# Designing an antibody against cytochrome b-c1 subunit 6

The target is subunit 6 of a flowering plant's cytochrome b-c1 complex, part of the mitochondrial respiratory chain. The site spans helices and a connecting loop, with both aromatic and charged side chains.

Target sequence: MSDEEVVDPKATLEVTCKPKCVRQLKEYQACSRRVEGDESGHKHCTGQYFDYWQCIDKCVAPKLFEKLK

Starting antibody Fv: VH: QVQLVQSGAEVKKPGSSVKVSCKASGGFSNLSDTFSSWVRQAPGQGLEWMGGIFAFRGSTNYAQKFQGRVTITADESTSTAYMELSSLRSEDTAVYYCARLNLFGPRIVWGQGTTVTVSS VL: DIQMTQSPSSVSTSVGDRVTITCRASQDLFPFGAWYQQKPGKAPKLLIYDIHGQKSGVPSRFSGSGSGTDFTLTISTLQPEDFATYYCQQISFFYITFGGGTKVDIK

Backbone model:
């Protein structure tokens, strides 16, 4: 029997917060499509990727704090 | 067009270390905008991510299995990433690939692979 | 760590058949999933990015689908050159996980 099945509350909240970050996700996906055809190798989507996860973290942080009270 | 060229094959004894290099040709002048990743594949086995470095902040992440034995570094002046695996065992015999993800998206470049054989 | 369960582990099938390979992730990281093809002695080749995106130069018979924790690679009409091992991949903020692989044998 495994007692390691406790769900990480941060990961659960990240899923809950995804709907609040749809704009950032769409911007990442649009960037990803633009970069796919880039033969130069210099284009990237790092900023859009960070923007998405920053949006998720801003939603998760206050909710995680409330759960720890 | 970017190519990744890895250092040559190595034969090592158990308990030693190996350091594999991965150099970008074609002018990767900004290593800090890429995630340099290391993936290995033992004979007949699947792909296994070992870790990577995102040089813009000097950030490394390692897979839990390799934590404490792997060190990944980058030298921006030479556009070269390194992976060092210590305390080698026979089960570390594998092909070691470097890959650069540009980034968290559709463009990935792979090195040619470096065979590391660990035997007594 | 994210766990990836890829199925089936192997399939033996005929040219012209439809092949479906599935990955289930322990965490919903849509759309940060990809599919790779690997032939013996070669580095992996990216086929599908961001779950649905087809990489340039990849034949149209390869398609990706999925949402949530489940995503799928489909080869609509298997060709002889599609003999290979296929891997799913997910990424979560600088942490990468591969599925266990699916060996496709053409018979």
């Amino acid at each position: 029997m495994s007692d390691e099945e406790v769900v990480d509350p941060k990961a659960t909240l990240e899923v809950t917060c995804k709907p609040k970050c749809v704009r950032q996700l769409k911007e990442y996906q649009a960037c990803s499509r633009r970069v796919e055809g880039d033969e130069s190798g210099h284009k990237h989507c790092t900023g859009q990727y960070f923007d998405y996860w920053q949006c998720i973290d801003k939603c998760v942080a206050p909710k995680l704090f409330e759960k720890l009270k | 067009q970017v190519q990744l060229v890895q250092s040559g094959a190595e034969v090592k004894k158990p308990g030693s270390s190996v350091k594999v290099s991965c150099k970008a040709s074609g002018g990767f002048s900004n290593l800090s905008d890429t995630f340099s990743s290391w993936v290995r594949q033992a004979p007949g086995q699947g792909l296994e991510w070992m870790g990577g470095i995102f040089a813009f902040r000097g950030s490394t992440n390692y897979a839990q299995k390799f934590q404490g034995r792997v060190t990944i570094t980058a030298d921006e002046s030479t556009s070269t990433a390194y992976m060092e695996l210590s305390s080698l065992r026979s089960e570390d015999t594998a092909v070691y690939y470097c890959a650069r993800l540009n980034l968290f998206g559709p463009r990935i470049v792979w090195g040619q692979g470096t065979t590391v054989t660990v035997s007594s | 760590d994210i766990q990836m369960t890829q199925s089936p582990s192997s399939v033996s099938t005929s040219v012209g058949d439809r092949v479906t390979i599935t990955c289930r992730a322990s965490q919903d990281l849509f759309p940060f999933g990809a599919w790779y093809q690997q032939k013996p002695g070669k580095a992996p080749k990216l086929l599908i990015y961001d779950i649905h995106g087809q990489k340039s130069g990849v034949p149209s018979r390869f398609s990706g689908s999925g949402s949530g924790t489940d995503f799928t690679l489909t080869i609509s009409t298997l060709q002889p050159e599609d003999f290979a091992t296929y891997y799913c991949q997910q990424i979560s903020f600088f942490y990468i996980t591969f599925g266990g692989g699916t060996k496709v044998d053409i018979k």

Numbering runs sequentially along each chain, and antibody residues are marked heavy or light. Every structure and binding outcome here is computed, not measured. Each trial modifies the baseline, the best design so far.

## Trial 1: What does heavy aspartate 33 to glycine do?

Prediction: The substitution is expected to reduce affinity. In CDR-H1, the aspartate only grazes target His44 and Thr46, yet the variant has no reliable pose. Such faint contacts do not explain the loss; glycine may loosen the loop.

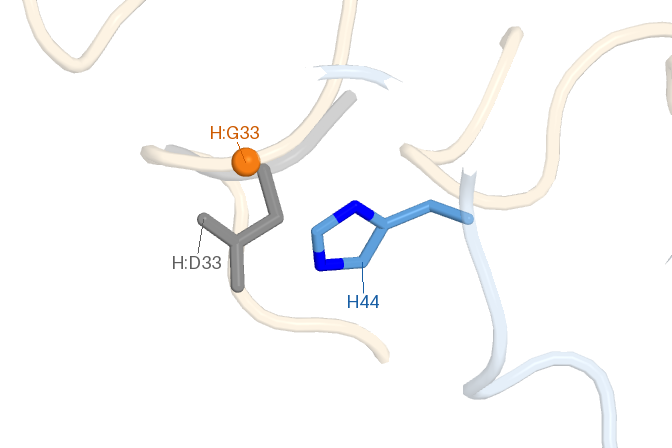
Heavy aspartate 33 to glycine, overlaid on the baseline pose near His44, with the old side chain gray, the new orange and the target blue. Each close-up shows one of several predicted models, with close polar atoms joined by dashes; some don't hold up in repeat predictions, and the text doesn't count them.

## Trial 2: What about heavy asparagine 102 to arginine, light aspartate 50 to tryptophan and light serine 92 to leucine?

Prediction: Expected affinity falls, and no dependable pose emerges. In the baseline, heavy Asn102 hydrogen-bonds to the backbone of target Gly41 and Lys43, light Asp50 bonds to target Tyr28 and Ser32, and light Ser92 makes little contact. The bulkier replacements may crowd the interface.

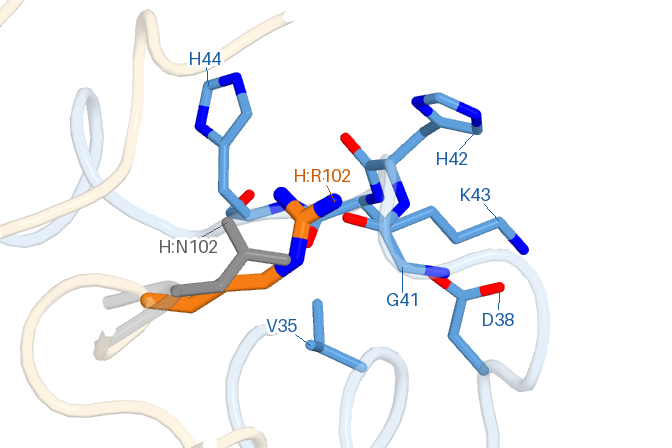
Heavy asparagine 102 to arginine, overlaid on the baseline pose near target Gly41, Lys43 and His44.

## Trial 3: How do heavy arginine 57 to tyrosine, heavy proline 106 to histidine and light phenylalanine 93 to arginine fare?

Prediction: Together they are expected to enhance affinity, and they enter the baseline. In CDR-L3, light Arg93 gives up packing on target Phe50 but forms salt bridges with Glu14 and Asp57, despite nearby Lys10. Heavy Tyr57 reaches target Phe50, where the arginine had no stable contact. Heavy His106 hydrogen-bonds to target Ser32 and Glu36, which proline only packed against. Any of these could contribute.

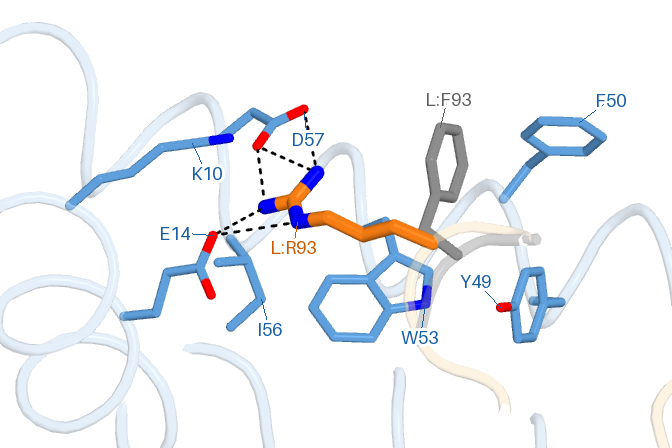
Light phenylalanine 93 to arginine, with target Lys10, Glu14, Phe50, Trp53 and Asp57.

## Trial 4: What follows from light arginine 93 to serine?

Prediction: This is expected to reduce affinity. Serine keeps the backbone hydrogen bond to target Tyr49 and the packing on Trp53, but loses the salt bridges to Glu14 and Asp57. That suggests the charge pairing outweighs any repulsion from target Lys10.

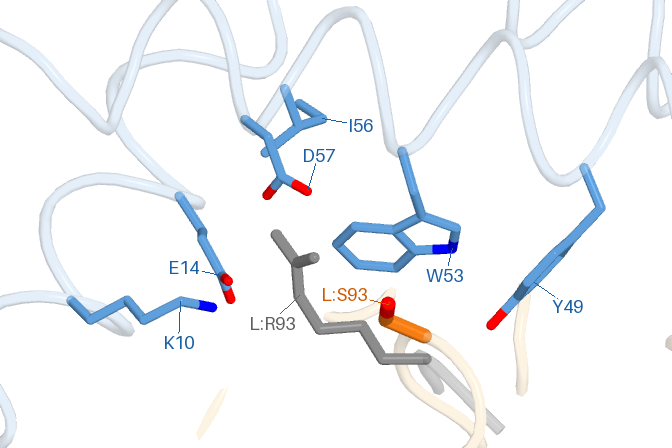
Light arginine 93 to serine, with target Glu14, Tyr49, Trp53 and Asp57.

## Trial 5: What about light tyrosine 49 to phenylalanine, aspartate 50 to glutamine and phenylalanine 94 to tyrosine?

Prediction: Lower affinity is expected. The aromatic swaps preserve their contacts, light 49 with target Glu36 and light 94 with target Tyr49 and Phe50. In CDR-L2, light Gln50 keeps a hydrogen bond to target Ser32 but loses hold of Tyr28, a plausible though unisolated cause.

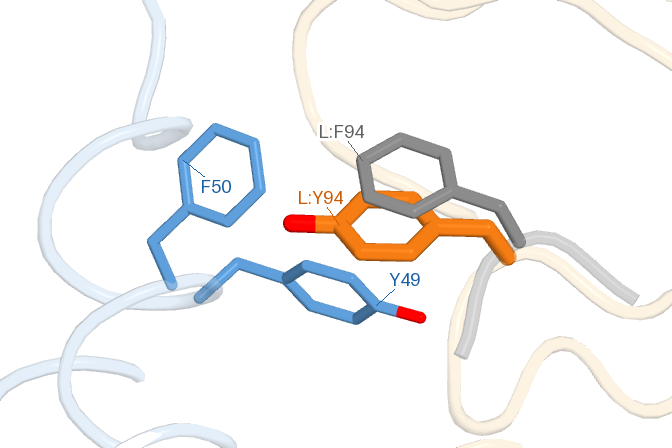
Light phenylalanine 94 to tyrosine, with target Tyr49 and Phe50.

## Trial 6: How do heavy tyrosine 57 to leucine, asparagine 102 to glycine and histidine 106 to valine compare?

Prediction: Expected affinity is about the same, so the baseline stands. Heavy Leu57 still rests on target Phe50, and heavy Gly102 gives up only glancing contacts. Heavy Val106 trades hydrogen bonds to target Ser32 and Glu36 for packing, suggesting those bonds are dispensable.

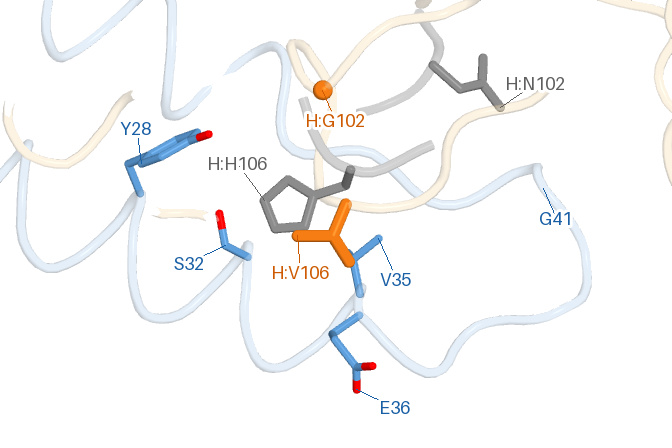
Heavy histidine 106 to valine and asparagine 102 to glycine, with target Ser32, Glu36 and Gly41.

## Trial 7: What does heavy leucine 103 to methionine do?

Prediction: Affinity is expected to hold steady, and leucine stays. This CDR-H3 position exchanges packing on target Val35, Lys43 and His44 for packing on Tyr49. One hydrophobic side chain apparently serves as well as the other.

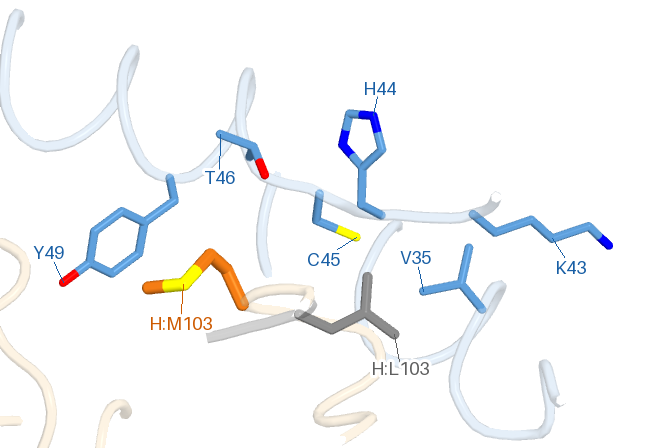
Heavy leucine 103 to methionine, with target Val35, Lys43, His44 and Tyr49.

## Trial 8: What about heavy leucine 31 to isoleucine, heavy phenylalanine 104 to proline and light isoleucine 51 to alanine?

Prediction: The set is expected to enhance affinity and is carried forward. Heavy 104 moves from target Thr46 and Tyr49 to Ser32, Val35 and Cys45. Heavy Asn102 gains a hydrogen bond to target Thr46 and heavy Leu103 reaches target Tyr28, while heavy His106 leaves target Ser32. Proline may settle CDR-H3 into a better shape. Heavy 31 and light 51 have no stable target contact before or after, but could act indirectly.

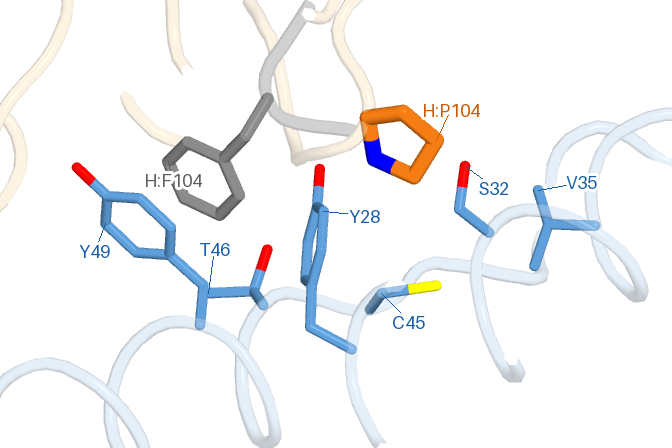
Heavy phenylalanine 104 to proline, with target Ser32, Val35, Cys45, Thr46 and Tyr49.

## Trial 9: What comes of light phenylalanine 32 to methionine?

Prediction: Little change in affinity is expected, and phenylalanine remains. Its ring lies against target Leu25, Tyr28, Tyr49, Tyr52 and Trp53, whereas methionine makes no lasting contact. Its CDR-L1 neighbor, light Phe30, picks up target Leu25 and Tyr28, which may compensate.

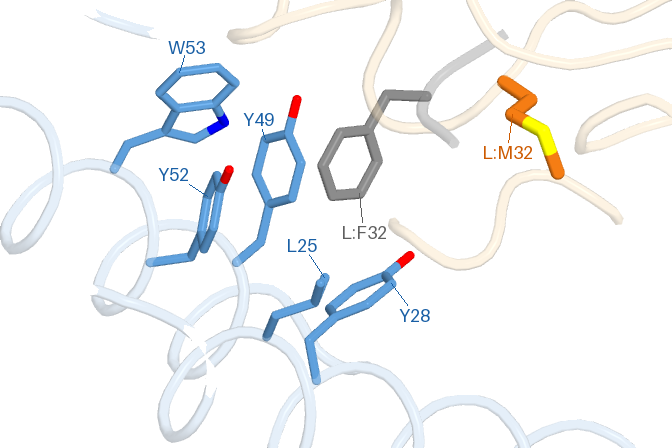
Light phenylalanine 32 to methionine, with target Leu25, Tyr28, Tyr49, Tyr52 and Trp53.

## Trial 10: What does light serine 92 to lysine do?

Prediction: Lysine is expected to enhance affinity and joins the baseline. It keeps serine's packing on target Trp53 and adds a salt bridge to Glu14. A further positive charge beside light Arg93 appears to suit this acidic patch.

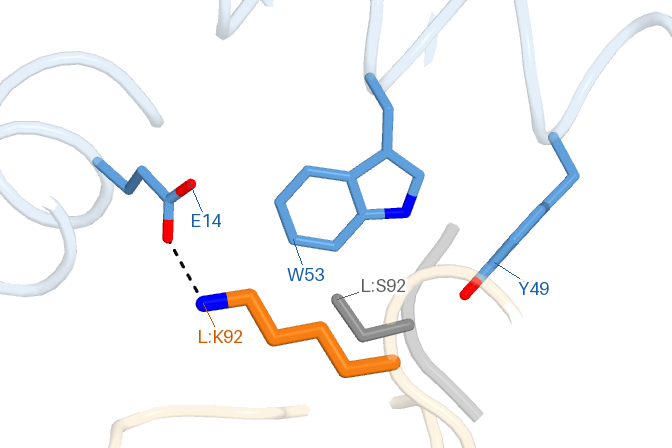
Light serine 92 to lysine, with target Glu14, Tyr49 and Trp53.

## Trial 11: How do heavy tyrosine 57 to glycine, light phenylalanine 32 to tyrosine and light arginine 93 to glutamine fare?

Prediction: They are expected to reduce affinity sharply. Heavy Gly57 loses target Phe50, light Tyr32 leaves the hydrophobic patch around target Tyr28, and neutral light Gln93 cannot form salt bridges with target Glu14 and Asp57. The lost charge echoes trial 4, though all three may contribute.

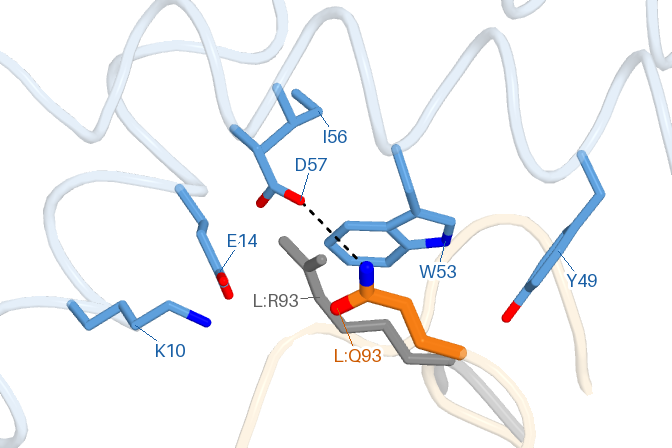
Light arginine 93 to glutamine, with target Glu14, Trp53 and Asp57.

## Trial 12: What about heavy asparagine 30 to serine?

Prediction: Expected affinity hardly moves, and the baseline is kept. Neither side chain engages the target consistently from this CDR-H1 position.

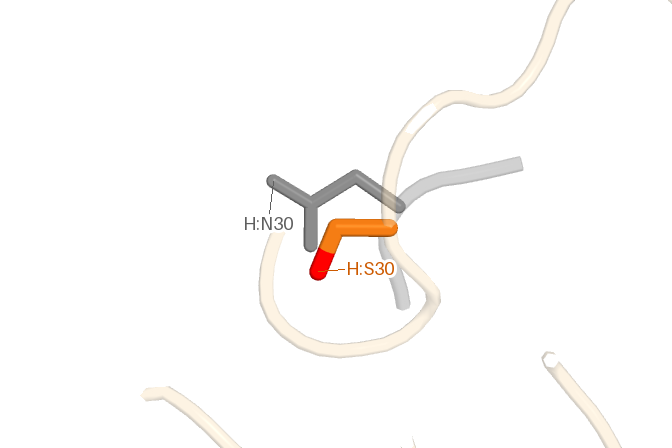
Heavy asparagine 30 to serine, with no target residue near enough to draw.

## Trial 13: What follows from light phenylalanine 94 to glycine?

Prediction: A drop in affinity is expected. The ring packs against target Thr46, Tyr49 and Phe50, while glycine merely brushes Tyr49. Heavy Phe54 also loses target Thr46, and heavy Tyr57 loses target Phe50, so the ring may support a cluster shared between the chains.

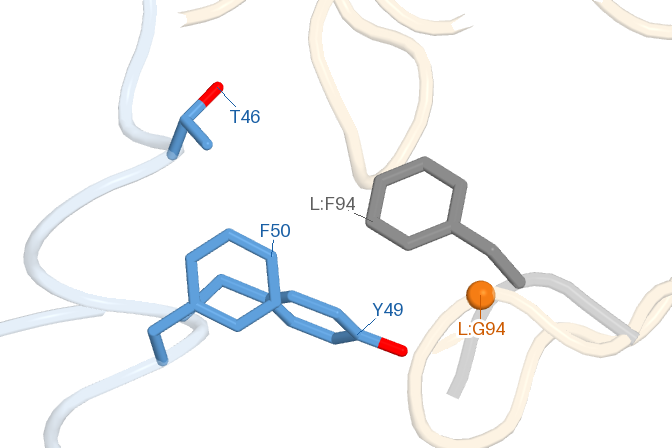
Light phenylalanine 94 to glycine, with target Thr46, Tyr49 and Phe50.

## Trial 14: How do heavy asparagine 30 to serine, heavy threonine 34 to serine and light glycine 53 to asparagine compare?

Prediction: Affinity is expected to stay similar, and none is kept. The heavy positions remain without stable contacts, and light Asn53 gains only a faint touch on target Ser32.

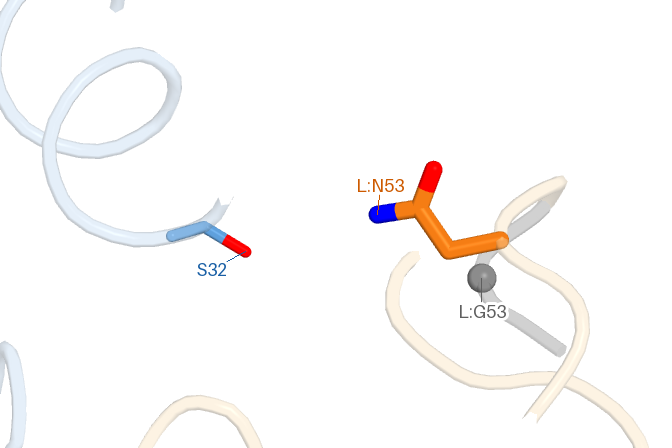
Light glycine 53 to asparagine, with target Ser32.

## Trial 15: What about heavy leucine 103 to glutamine, light phenylalanine 32 to serine and light aspartate 50 to serine?

Prediction: Expected affinity falls steeply. The pose shifts, and heavy Gln103 trades packing on target Tyr28 and Tyr49, plus backbone bonds to Cys45 and Thr46, for a Ser32 hydrogen bond and Cys45 packing. Neither light serine holds the target. All three original residues touch target Tyr28, so stripping them together probably undermines the interface's center.

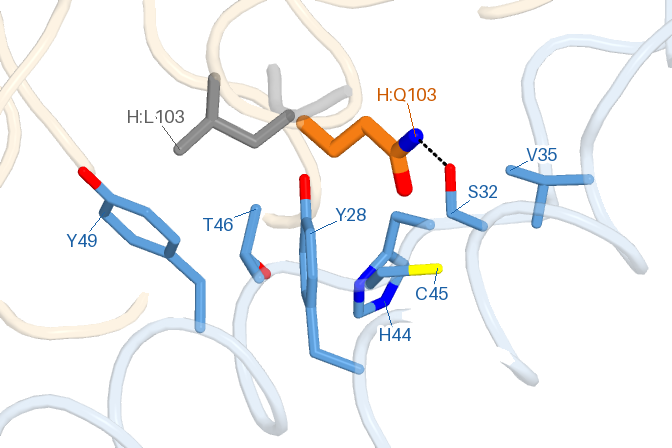
Heavy leucine 103 to glutamine, with target Tyr28, Ser32, Cys45, Thr46 and Tyr49.

## Trial 16: What does light phenylalanine 30 to valine do?

Prediction: Affinity is expected to be roughly unchanged, so phenylalanine stays. A backbone hydrogen bond to target Lys18 gives way to packing on Leu25, Tyr52 and Trp53, apparently an even trade.

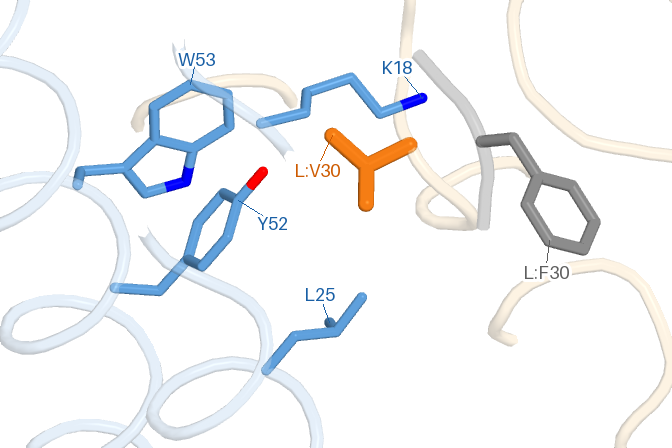
Light phenylalanine 30 to valine, with target Lys18, Leu25, Tyr52 and Trp53.

## Trial 17: What comes of heavy leucine 103 to histidine, heavy proline 104 to lysine and light phenylalanine 32 to tyrosine?

Prediction: The combination is expected to reduce affinity greatly, and its pose is uncertain. In the baseline, heavy Leu103 and light Phe32 cover target Tyr28 and Tyr49, while heavy Pro104 sits against target Val35 and Cys45. More polar replacements may be costly to bury there.

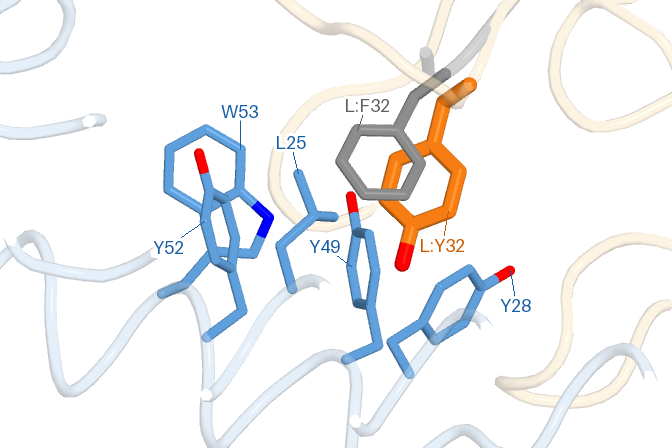
Light phenylalanine 32 to tyrosine, overlaid on the baseline pose near target Leu25, Tyr28, Tyr49 and Tyr52.

## Trial 18: How do heavy phenylalanine 54 to isoleucine, heavy leucine 103 to asparagine and light phenylalanine 94 to glycine fare?

Prediction: These are expected to reduce affinity. Heavy Ile54 keeps target Phe50 but loses Thr46. Heavy Asn103 only skims target Tyr28, Cys45 and Thr46, and light Gly94 again gives up the ring's packing. That glycine is unfavorable alone, so the others' share is unclear.

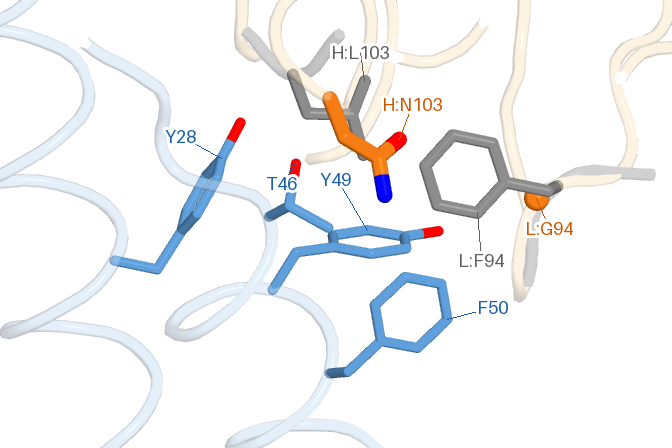
Heavy leucine 103 to asparagine and light phenylalanine 94 to glycine, with target Tyr28, Thr46, Tyr49 and Phe50.

## The resulting design

The best design combines the substitutions from trials 3, 8 and 10. Its predicted affinity is far above the starting antibody's, and its interface is modelled with confidence.

Final sequence: VH: QVQLVQSGAEVKKPGSSVKVSCKASGGFSNISDTFSSWVRQAPGQGLEWMGGIFAFYGSTNYAQKFQGRVTITADESTSTAYMELSSLRSEDTAVYYCARLNLPGHRIVWGQGTTVTVSS VL: DIQMTQSPSSVSTSVGDRVTITCRASQDLFPFGAWYQQKPGKAPKLLIYDAHGQKSGVPSRFSGSGSGTDFTLTISTLQPEDFATYYCQQIKRFYITFGGGTKVDIK

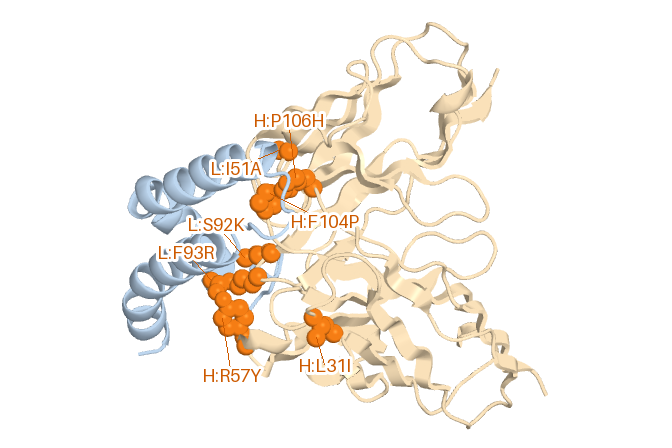
The final complex, with the target pale blue, the antibody pale orange and side chains that differ from the start as orange spheres.

## What this target wants

The predictions favor positive charge facing target Glu14 and Asp57, supplied by light Lys92 and Arg93, and an aromatic ring at light 94 against target Tyr49 and Phe50. Single substitutions support each choice.

Less directly, they favor hydrophobic side chains at heavy 54 and 57 beside target Phe50, and at heavy 103 and light 32 around target Tyr28 and Tyr49, although both latter positions tolerate methionine. Proline at heavy 104 and aspartate at light 50 are worth keeping, on evidence from combined substitutions.

The predictions argue against neutralizing light 93, placing glycine at heavy 33 or light 94, or making several central hydrophobic positions polar at once. Heavy 30 and 106 and light 30 appear more forgiving.